# Designing a minibinder for a bacterial glutaredoxin

The target is glutaredoxin from a Bacteroidota bacterium.

Target sequence: MQIVNSGSVLFYNGTDSLGKKTYAYAKSQGEKMNFQDLNLASLSSTTLQVILHALKISAKDLINRADPRYQAQWRGKELDDDAWLNVLKKNPYLIKWPILFHNGNVYLCQTPNDVFKK

Starting binder sequence: SAAEQLEEIINAGEEYYKNKDLHQLRILLIILLTVIRKGFKEDQKKKIEEMVAIIQNADEEESLKTVKKLLKYNKKVLKEMRAQ

All structures and binding effects described here are computed, not measured.

## Candidate 1

The starting design is the first baseline. Its Leu33, on helix 2, only grazes the target's Gly104. Does lysine in place of Leu33 weaken binding?

Prediction: Yes, it does. The lysine finds no lasting partner. Binder Gln5 and Glu8 gain contacts, but Ile31 loses target Val50, and Thr34 loses target Phe101 and a hydrogen bond to Gly104. The new charge may unsettle how helix 2 sits.

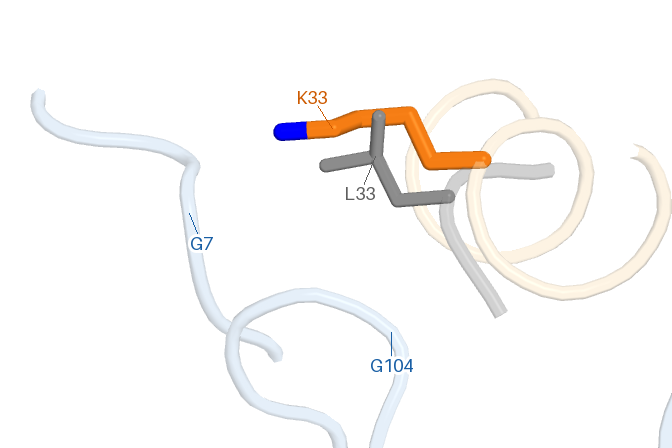
Lysine in place of Leu33 near target Gly7 and Gly104, with the old side chain gray, the new one orange and target residues blue. The close-ups each come from a single predicted structure, whose polar contacts are dashed; the text goes by what most predictions agree on, which may be fewer bonds.

## Candidate 2

Binder Arg26, on helix 2, brushes the target's Asn34. With tryptophan in place of Arg26, is the candidate expected to keep, gain or lose binding?

Prediction: It is likely to lose binding. The ring rests against target Ile3 and Asn5, but binder Thr34 loses its hydrogen bond to Gly104. The bulky ring may gain its contacts by nudging the helix out of position.

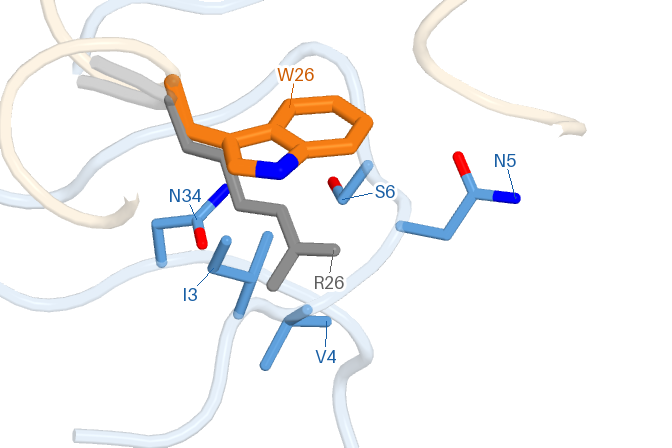
Tryptophan in place of Arg26, with target Ile3, Asn5 and Asn34.

## Candidate 3

Binder Thr34, on helix 2, lies against target Val50, Phe101 and Gly104 and hydrogen-bonds to the Gly104 backbone. Should phenylalanine in place of Thr34 go into the next round?

Prediction: Yes, it seems to boost binding, and this candidate becomes the baseline. The ring gives up the hydrogen bond but keeps those neighbours and reaches target Asn105 and Val106. It probably fills a largely hydrophobic patch better than threonine can. Elsewhere, binder Gln5 gains a hydrogen bond to target Gln49 and Glu8 gains one to the Thr46 backbone, while Ile31 loses touch with Val50.

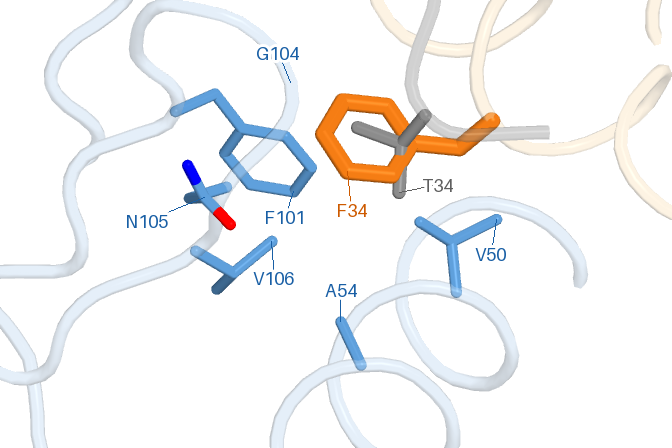
Phenylalanine in place of Thr34, with target Val50, Phe101, Gly104, Asn105 and Val106.

## Candidate 4

Binder Ile30, on helix 2, covers the target's Gly7, Ser8 and Val9. Where does threonine in place of Ile30 land relative to the baseline?

Prediction: Above it, so the new baseline carries both Thr30 and Phe34. Threonine still meets target Gly7 and Val9 but lets go of Ser8. The contacts alone do not explain the gain, though a smaller, more polar side chain may suit the exposed backbone around Gly7.

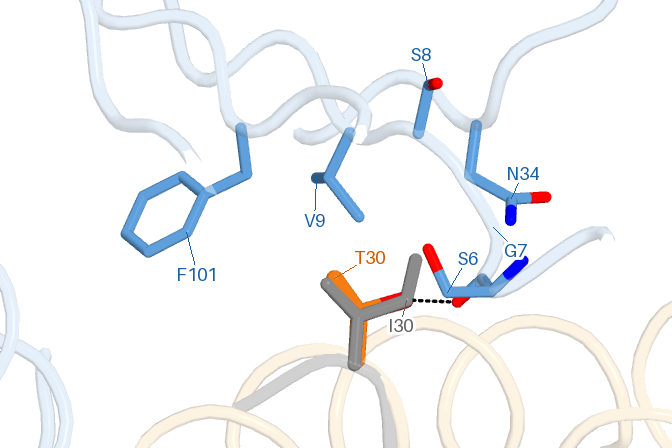
Threonine in place of Ile30, with target Gly7, Ser8 and Val9.

## Candidate 5

Binder Ile9, on helix 1, leans on the target's Thr46. Does tyrosine in place of Ile9 reduce binding?

Prediction: Yes, sharply. Tyrosine still touches Thr46, but binder Gln5 loses its hydrogen bond to target Gln49, Glu8 loses its bond to the Thr46 backbone, and Ile31 parts from Thr47. The larger ring probably pushes its neighbours away from the target helix.

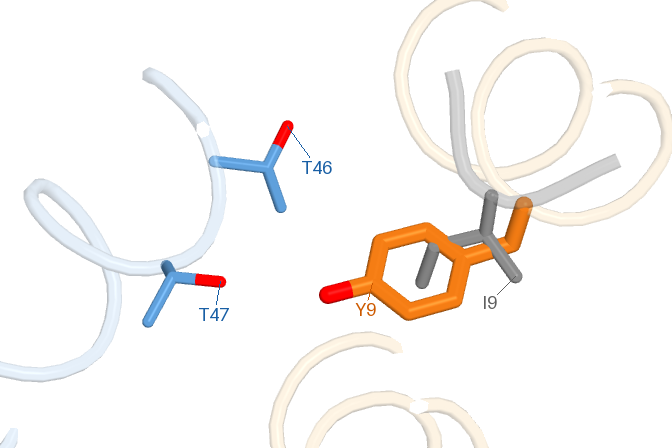
Tyrosine in place of Ile9, with target Thr46 and Thr47.

## Candidate 6

Binder Ile31, on helix 2, nestles among target Phe11, Thr47 and Phe101. With tryptophan in place of Ile31, does the binder hold the target more or less tightly?

Prediction: Far less tightly, it seems. The complex can no longer be modelled reliably, so no new contacts can be described. The space beside the target's phenylalanines is probably too small for tryptophan.

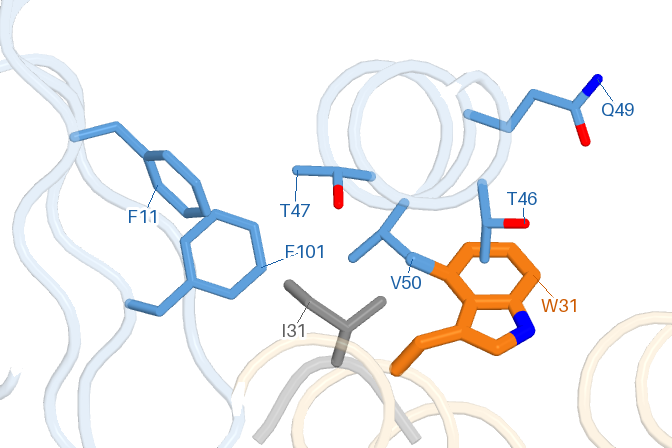
Tryptophan in place of Ile31, with target Phe11, Thr47, Val50 and Phe101.

## Candidate 7

Binder Val35, on helix 2, makes only glancing contact with target Thr46 and Val50. Does isoleucine in place of Val35 weaken binding?

Prediction: Yes, it does. Isoleucine touches the same residues just as lightly, so the extra carbon buys no packing. The contacts offer no explanation for the loss.

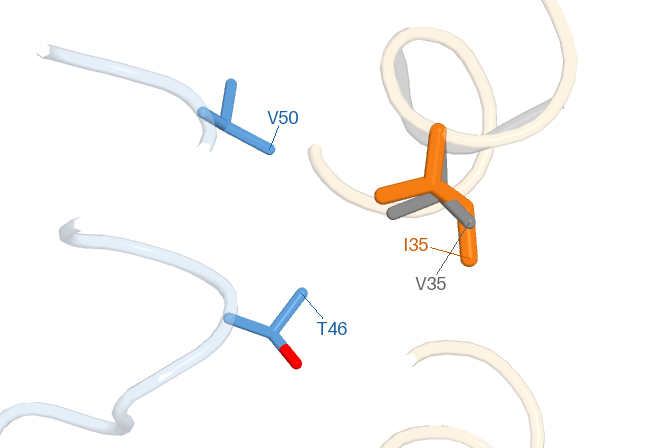
Isoleucine in place of Val35, with target Thr46 and Val50.

## Candidate 8

Binder Gln56, on helix 3, rests on the target's Ser6 and Gly7. Would histidine in place of Gln56 be expected to keep, gain or lose binding?

Prediction: A loss is likely, although histidine keeps those contacts and adds a hydrogen bond to the Ser6 backbone. The contacts do not account for this. An added hydrogen bond need not be a net gain, since its partners must give up bonds to water.

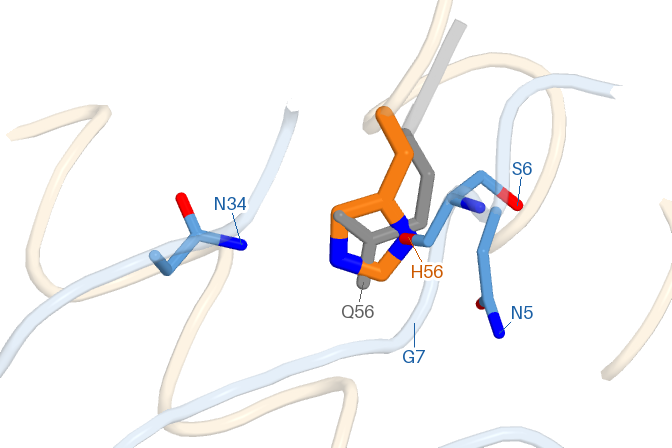
Histidine in place of Gln56, with target Ser6 and Gly7.

## Candidate 9

Binder Gln5, on helix 1, touches target Thr46 and hydrogen-bonds to Gln49. Is lysine in place of Gln5 worth taking forward?

Prediction: No, it seems to undermine binding. Lysine lies along Thr46 and Gln49 without the hydrogen bond, and binder Ile9 slips off Thr46. Glutamine's amide, which can both donate and accept hydrogen bonds, is probably the better partner for Gln49.

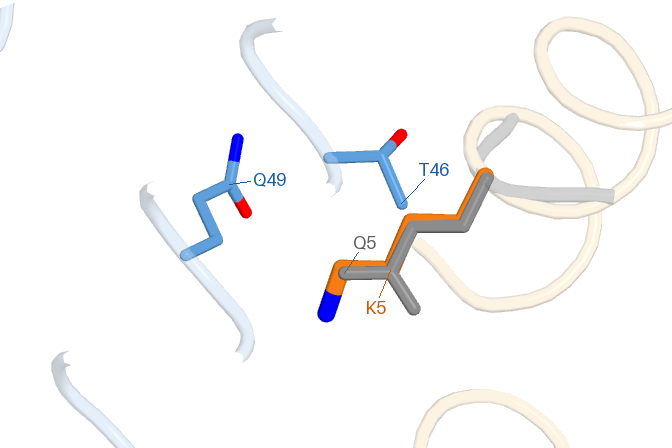
Lysine in place of Gln5, with target Thr46 and Gln49.

## Candidate 10

The baseline retains Gln5, with its contact to target Thr46 and its hydrogen bond to Gln49. Where does tyrosine in place of Gln5 rank against it?

Prediction: Far below it. Like lysine, tyrosine touches both residues but forms no hydrogen bond to Gln49. A new bond from binder Gln56 to target Asn34 does not compensate. The stiff ring may also be harder to accommodate than a flexible chain.

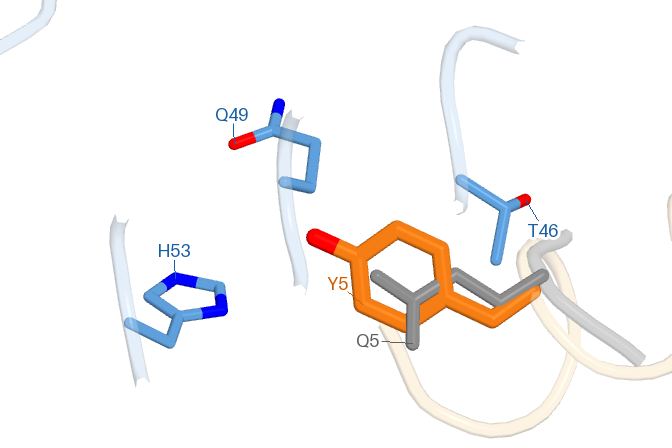
Tyrosine in place of Gln5, with target Thr46, Gln49 and His53.

## Candidate 11

In the current baseline, Leu33 has no persistent contact with the target. Does isoleucine in place of Leu33 reduce binding?

Prediction: No, binding holds, and the baseline is unchanged. Isoleucine reaches target Ser6, and the backbone of binder Gln56 hydrogen-bonds to target Lys32, with no clear benefit. This peripheral position seems to accept a similar hydrophobic residue more readily than it did lysine.

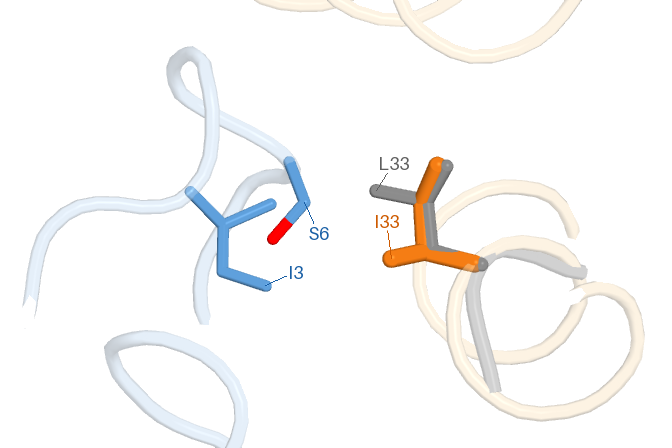
Isoleucine in place of Leu33, with target Ile3 and Ser6.

## Candidate 12

Binder Ile27, on helix 2, sits across the target's strand residues Val9, Phe11, Asn34 and Gln36. With methionine in place of Ile27, is binding tighter or looser?

Prediction: Apparently neither, so Ile27 stays. Methionine keeps target Val9, Phe11 and Gln36, while binder His23 takes over Asn34 with packing and hydrogen bonds, and Gln56 leaves Ser6. Another medium-sized nonpolar chain probably covers this surface equally well.

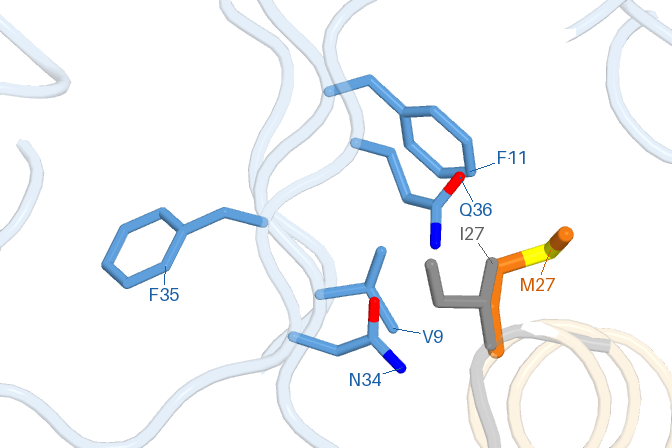
Methionine in place of Ile27, with target Val9, Phe11, Asn34 and Gln36.

## Candidate 13

Binder Glu8, on helix 1, hydrogen-bonds to both the side chain and the backbone of target Thr46. Does lysine in place of Glu8 weaken binding?

Prediction: Yes, it does. Lysine bonds to target Ser45 instead and abandons Thr46. Backbone NH groups are typically exposed at the start of a helix, where Thr46 lies, so a negatively charged acceptor probably suits this spot better than a positive donor.

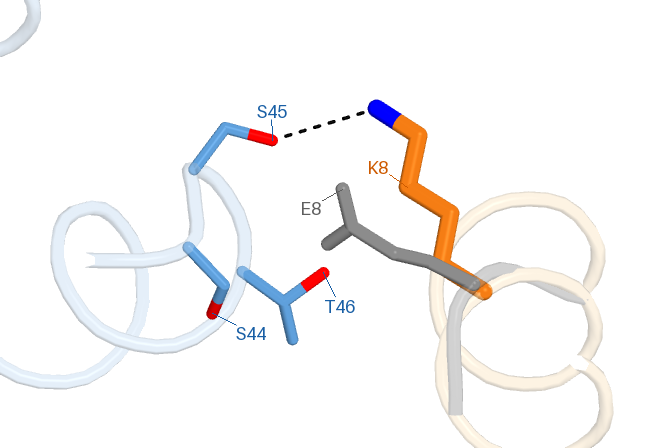
Lysine in place of Glu8, with target Ser44, Ser45 and Thr46.

## Candidate 14

Glu8 remains in the baseline, bonded to the side chain and backbone of target Thr46. Should serine in place of Glu8 be expected to keep, gain or lose binding?

Prediction: It is likely to lose binding. Serine still hydrogen-bonds to the Thr46 side chain, but the backbone bond is gone. It probably lacks the reach and charge to replace glutamate.

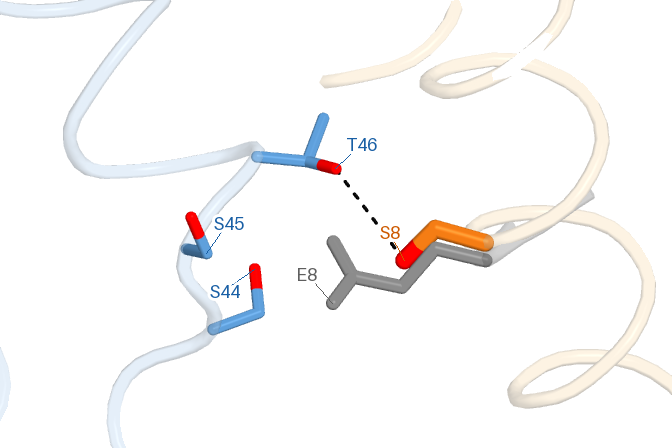
Serine in place of Glu8, with target Ser44, Ser45 and Thr46.

## Candidate 15

Binder Phe34 contacts target Val50, Phe101, Gly104, Asn105 and Val106. Does valine in place of Phe34 belong in the next round?

Prediction: No, it seems to undermine binding badly. Valine keeps most of those neighbours but misses Asn105. Binder Ile31 trades target Phe11 for Val50 and Thr30 picks up Ser8, while Gln5 loses its bond to Gln49 and Gln56 leaves Ser6. Valine is about the size of the original threonine, which suggests that this site needs bulk as well as hydrophobicity.

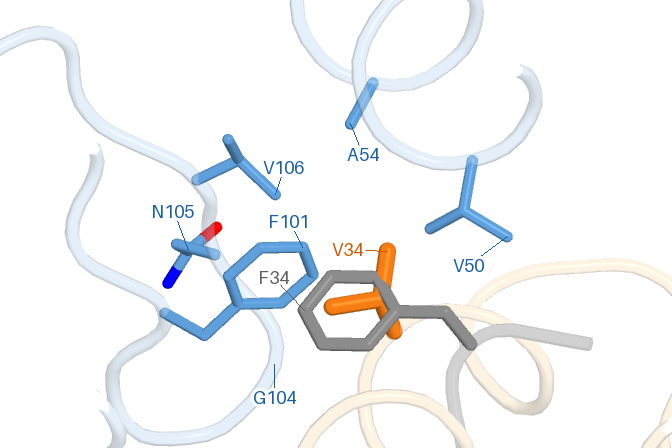
Valine in place of Phe34, with target Val50, Phe101, Gly104, Asn105 and Val106.

## Candidate 16

Binder Ile27 spans target Val9, Phe11, Asn34 and Gln36. How does lysine in place of Ile27 compare with the baseline?

Prediction: It falls far below, and no trustworthy bound arrangement emerges. Methionine is similarly long and was tolerated, so the likely problem is burying a charge against target Val9 and Phe11.

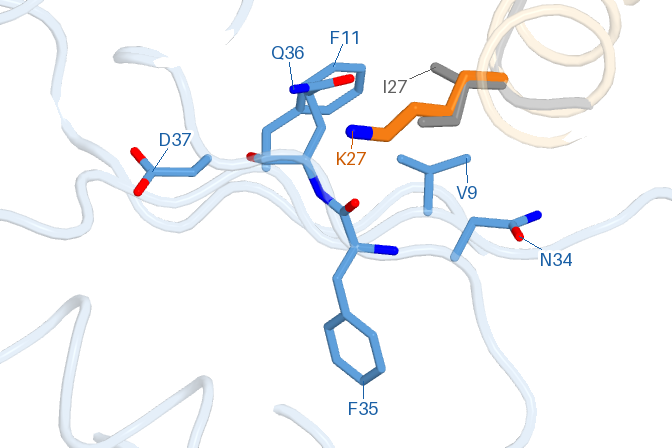
Lysine in place of Ile27, overlaid on the baseline pose, with target Val9, Phe11, Asn34 and Gln36.

## Candidate 17

Binder Arg37, on helix 2, lies against the target's Gly104 and hydrogen-bonds to its backbone. Does tyrosine in place of Arg37 reduce binding?

Prediction: Yes, greatly. Tyrosine makes no stable contact with the target. Arginine's long, flexible chain can bring hydrogen-bond donors to a backbone carbonyl in this loop, which the rigid ring apparently cannot do.

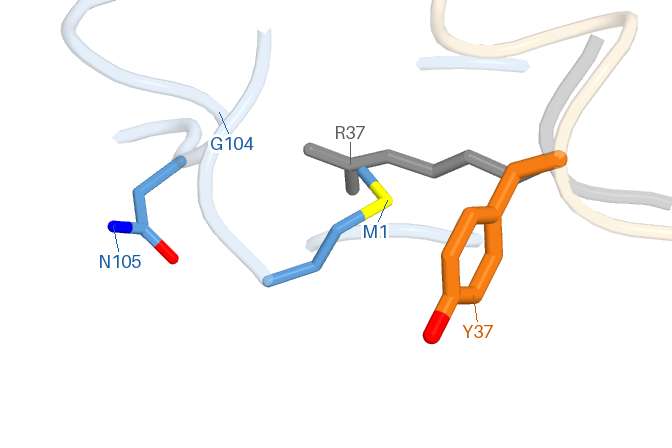
Tyrosine in place of Arg37, with target Met1, Gly104 and Asn105.

## Candidate 18

The baseline still has Arg37 touching target Gly104 and bonded to its backbone. With histidine in place of Arg37, is the target held more or less firmly?

Prediction: Less firmly, it seems, though the loss is smaller than with tyrosine. Histidine also fails to engage the target steadily. It can donate a hydrogen bond but is probably too short to deliver one here.

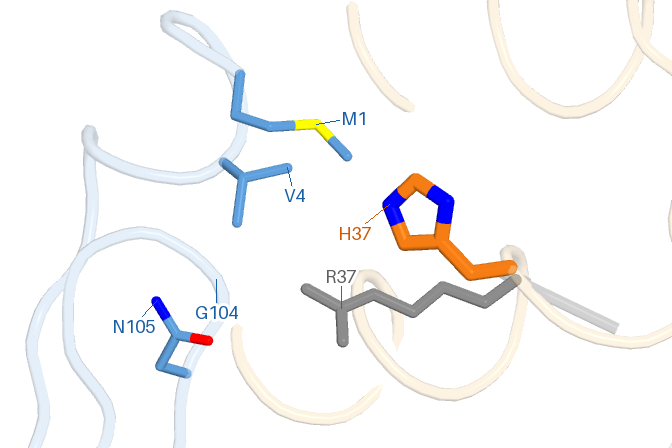
Histidine in place of Arg37, with target Met1, Val4, Gly104 and Asn105.

## Candidate 19

Binder Glu8 is hydrogen-bonded to target Thr46 through that residue's side chain and backbone. Does tryptophan in place of Glu8 weaken binding?

Prediction: Yes, severely. The ring lies over target Ser44 and Thr46 without hydrogen-bonding, and binder Ile9 loses Thr46. As with lysine and serine, the backbone bond disappears, and added bulk seems a poor substitute at this polar site.

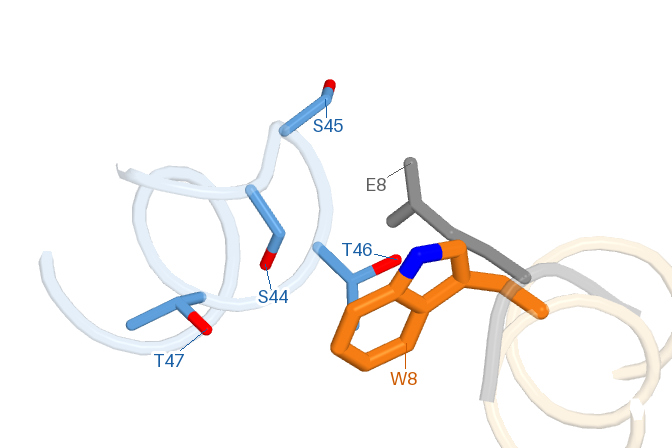
Tryptophan in place of Glu8, with target Ser44, Ser45 and Thr46.

## The resulting design

The best design is candidate 4, with phenylalanine in place of Thr34 and threonine in place of Ile30. It is predicted to bind far better than the starting design, and its interface is modelled with confidence.

Final binder sequence: SAAEQLEEIINAGEEYYKNKDLHQLRILLTILLFVIRKGFKEDQKKKIEEMVAIIQNADEEESLKTVKKLLKYNKKVLKEMRAQ

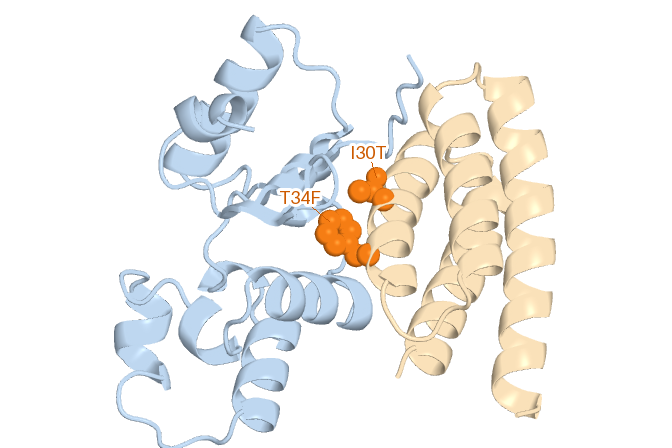
The final complex, with the target pale blue, the binder pale orange, and the changed side chains Thr30 and Phe34 as orange spheres.

## What this target wants from a binder

The predictions favor a hydrophobic centre on binder helix 2, with each side chain sized to its site. Position 34 does best with phenylalanine against target Val50, Phe101 and Val106. Position 31 prefers isoleucine to tryptophan beside target Phe11 and Phe101. Position 27 accepts isoleucine or methionine over target Val9 and Phe11. Position 30, by target Gly7, prefers the smaller threonine to isoleucine.

Around that centre, they favor specific polar partners: binder Glu8 for target Thr46, Gln5 for target Gln49, and Arg37 for the backbone of target Gly104. Binder Ile9, Arg26, Val35 and Gln56 also fare better than the replacements tried.

The predictions argue against lysine at binder positions 27 and 33, a small residue at 34, and large rings at 5, 8, 9, 26, 31 and 37. They reward fit over added contact, since several mutations make new contacts and still lower predicted binding.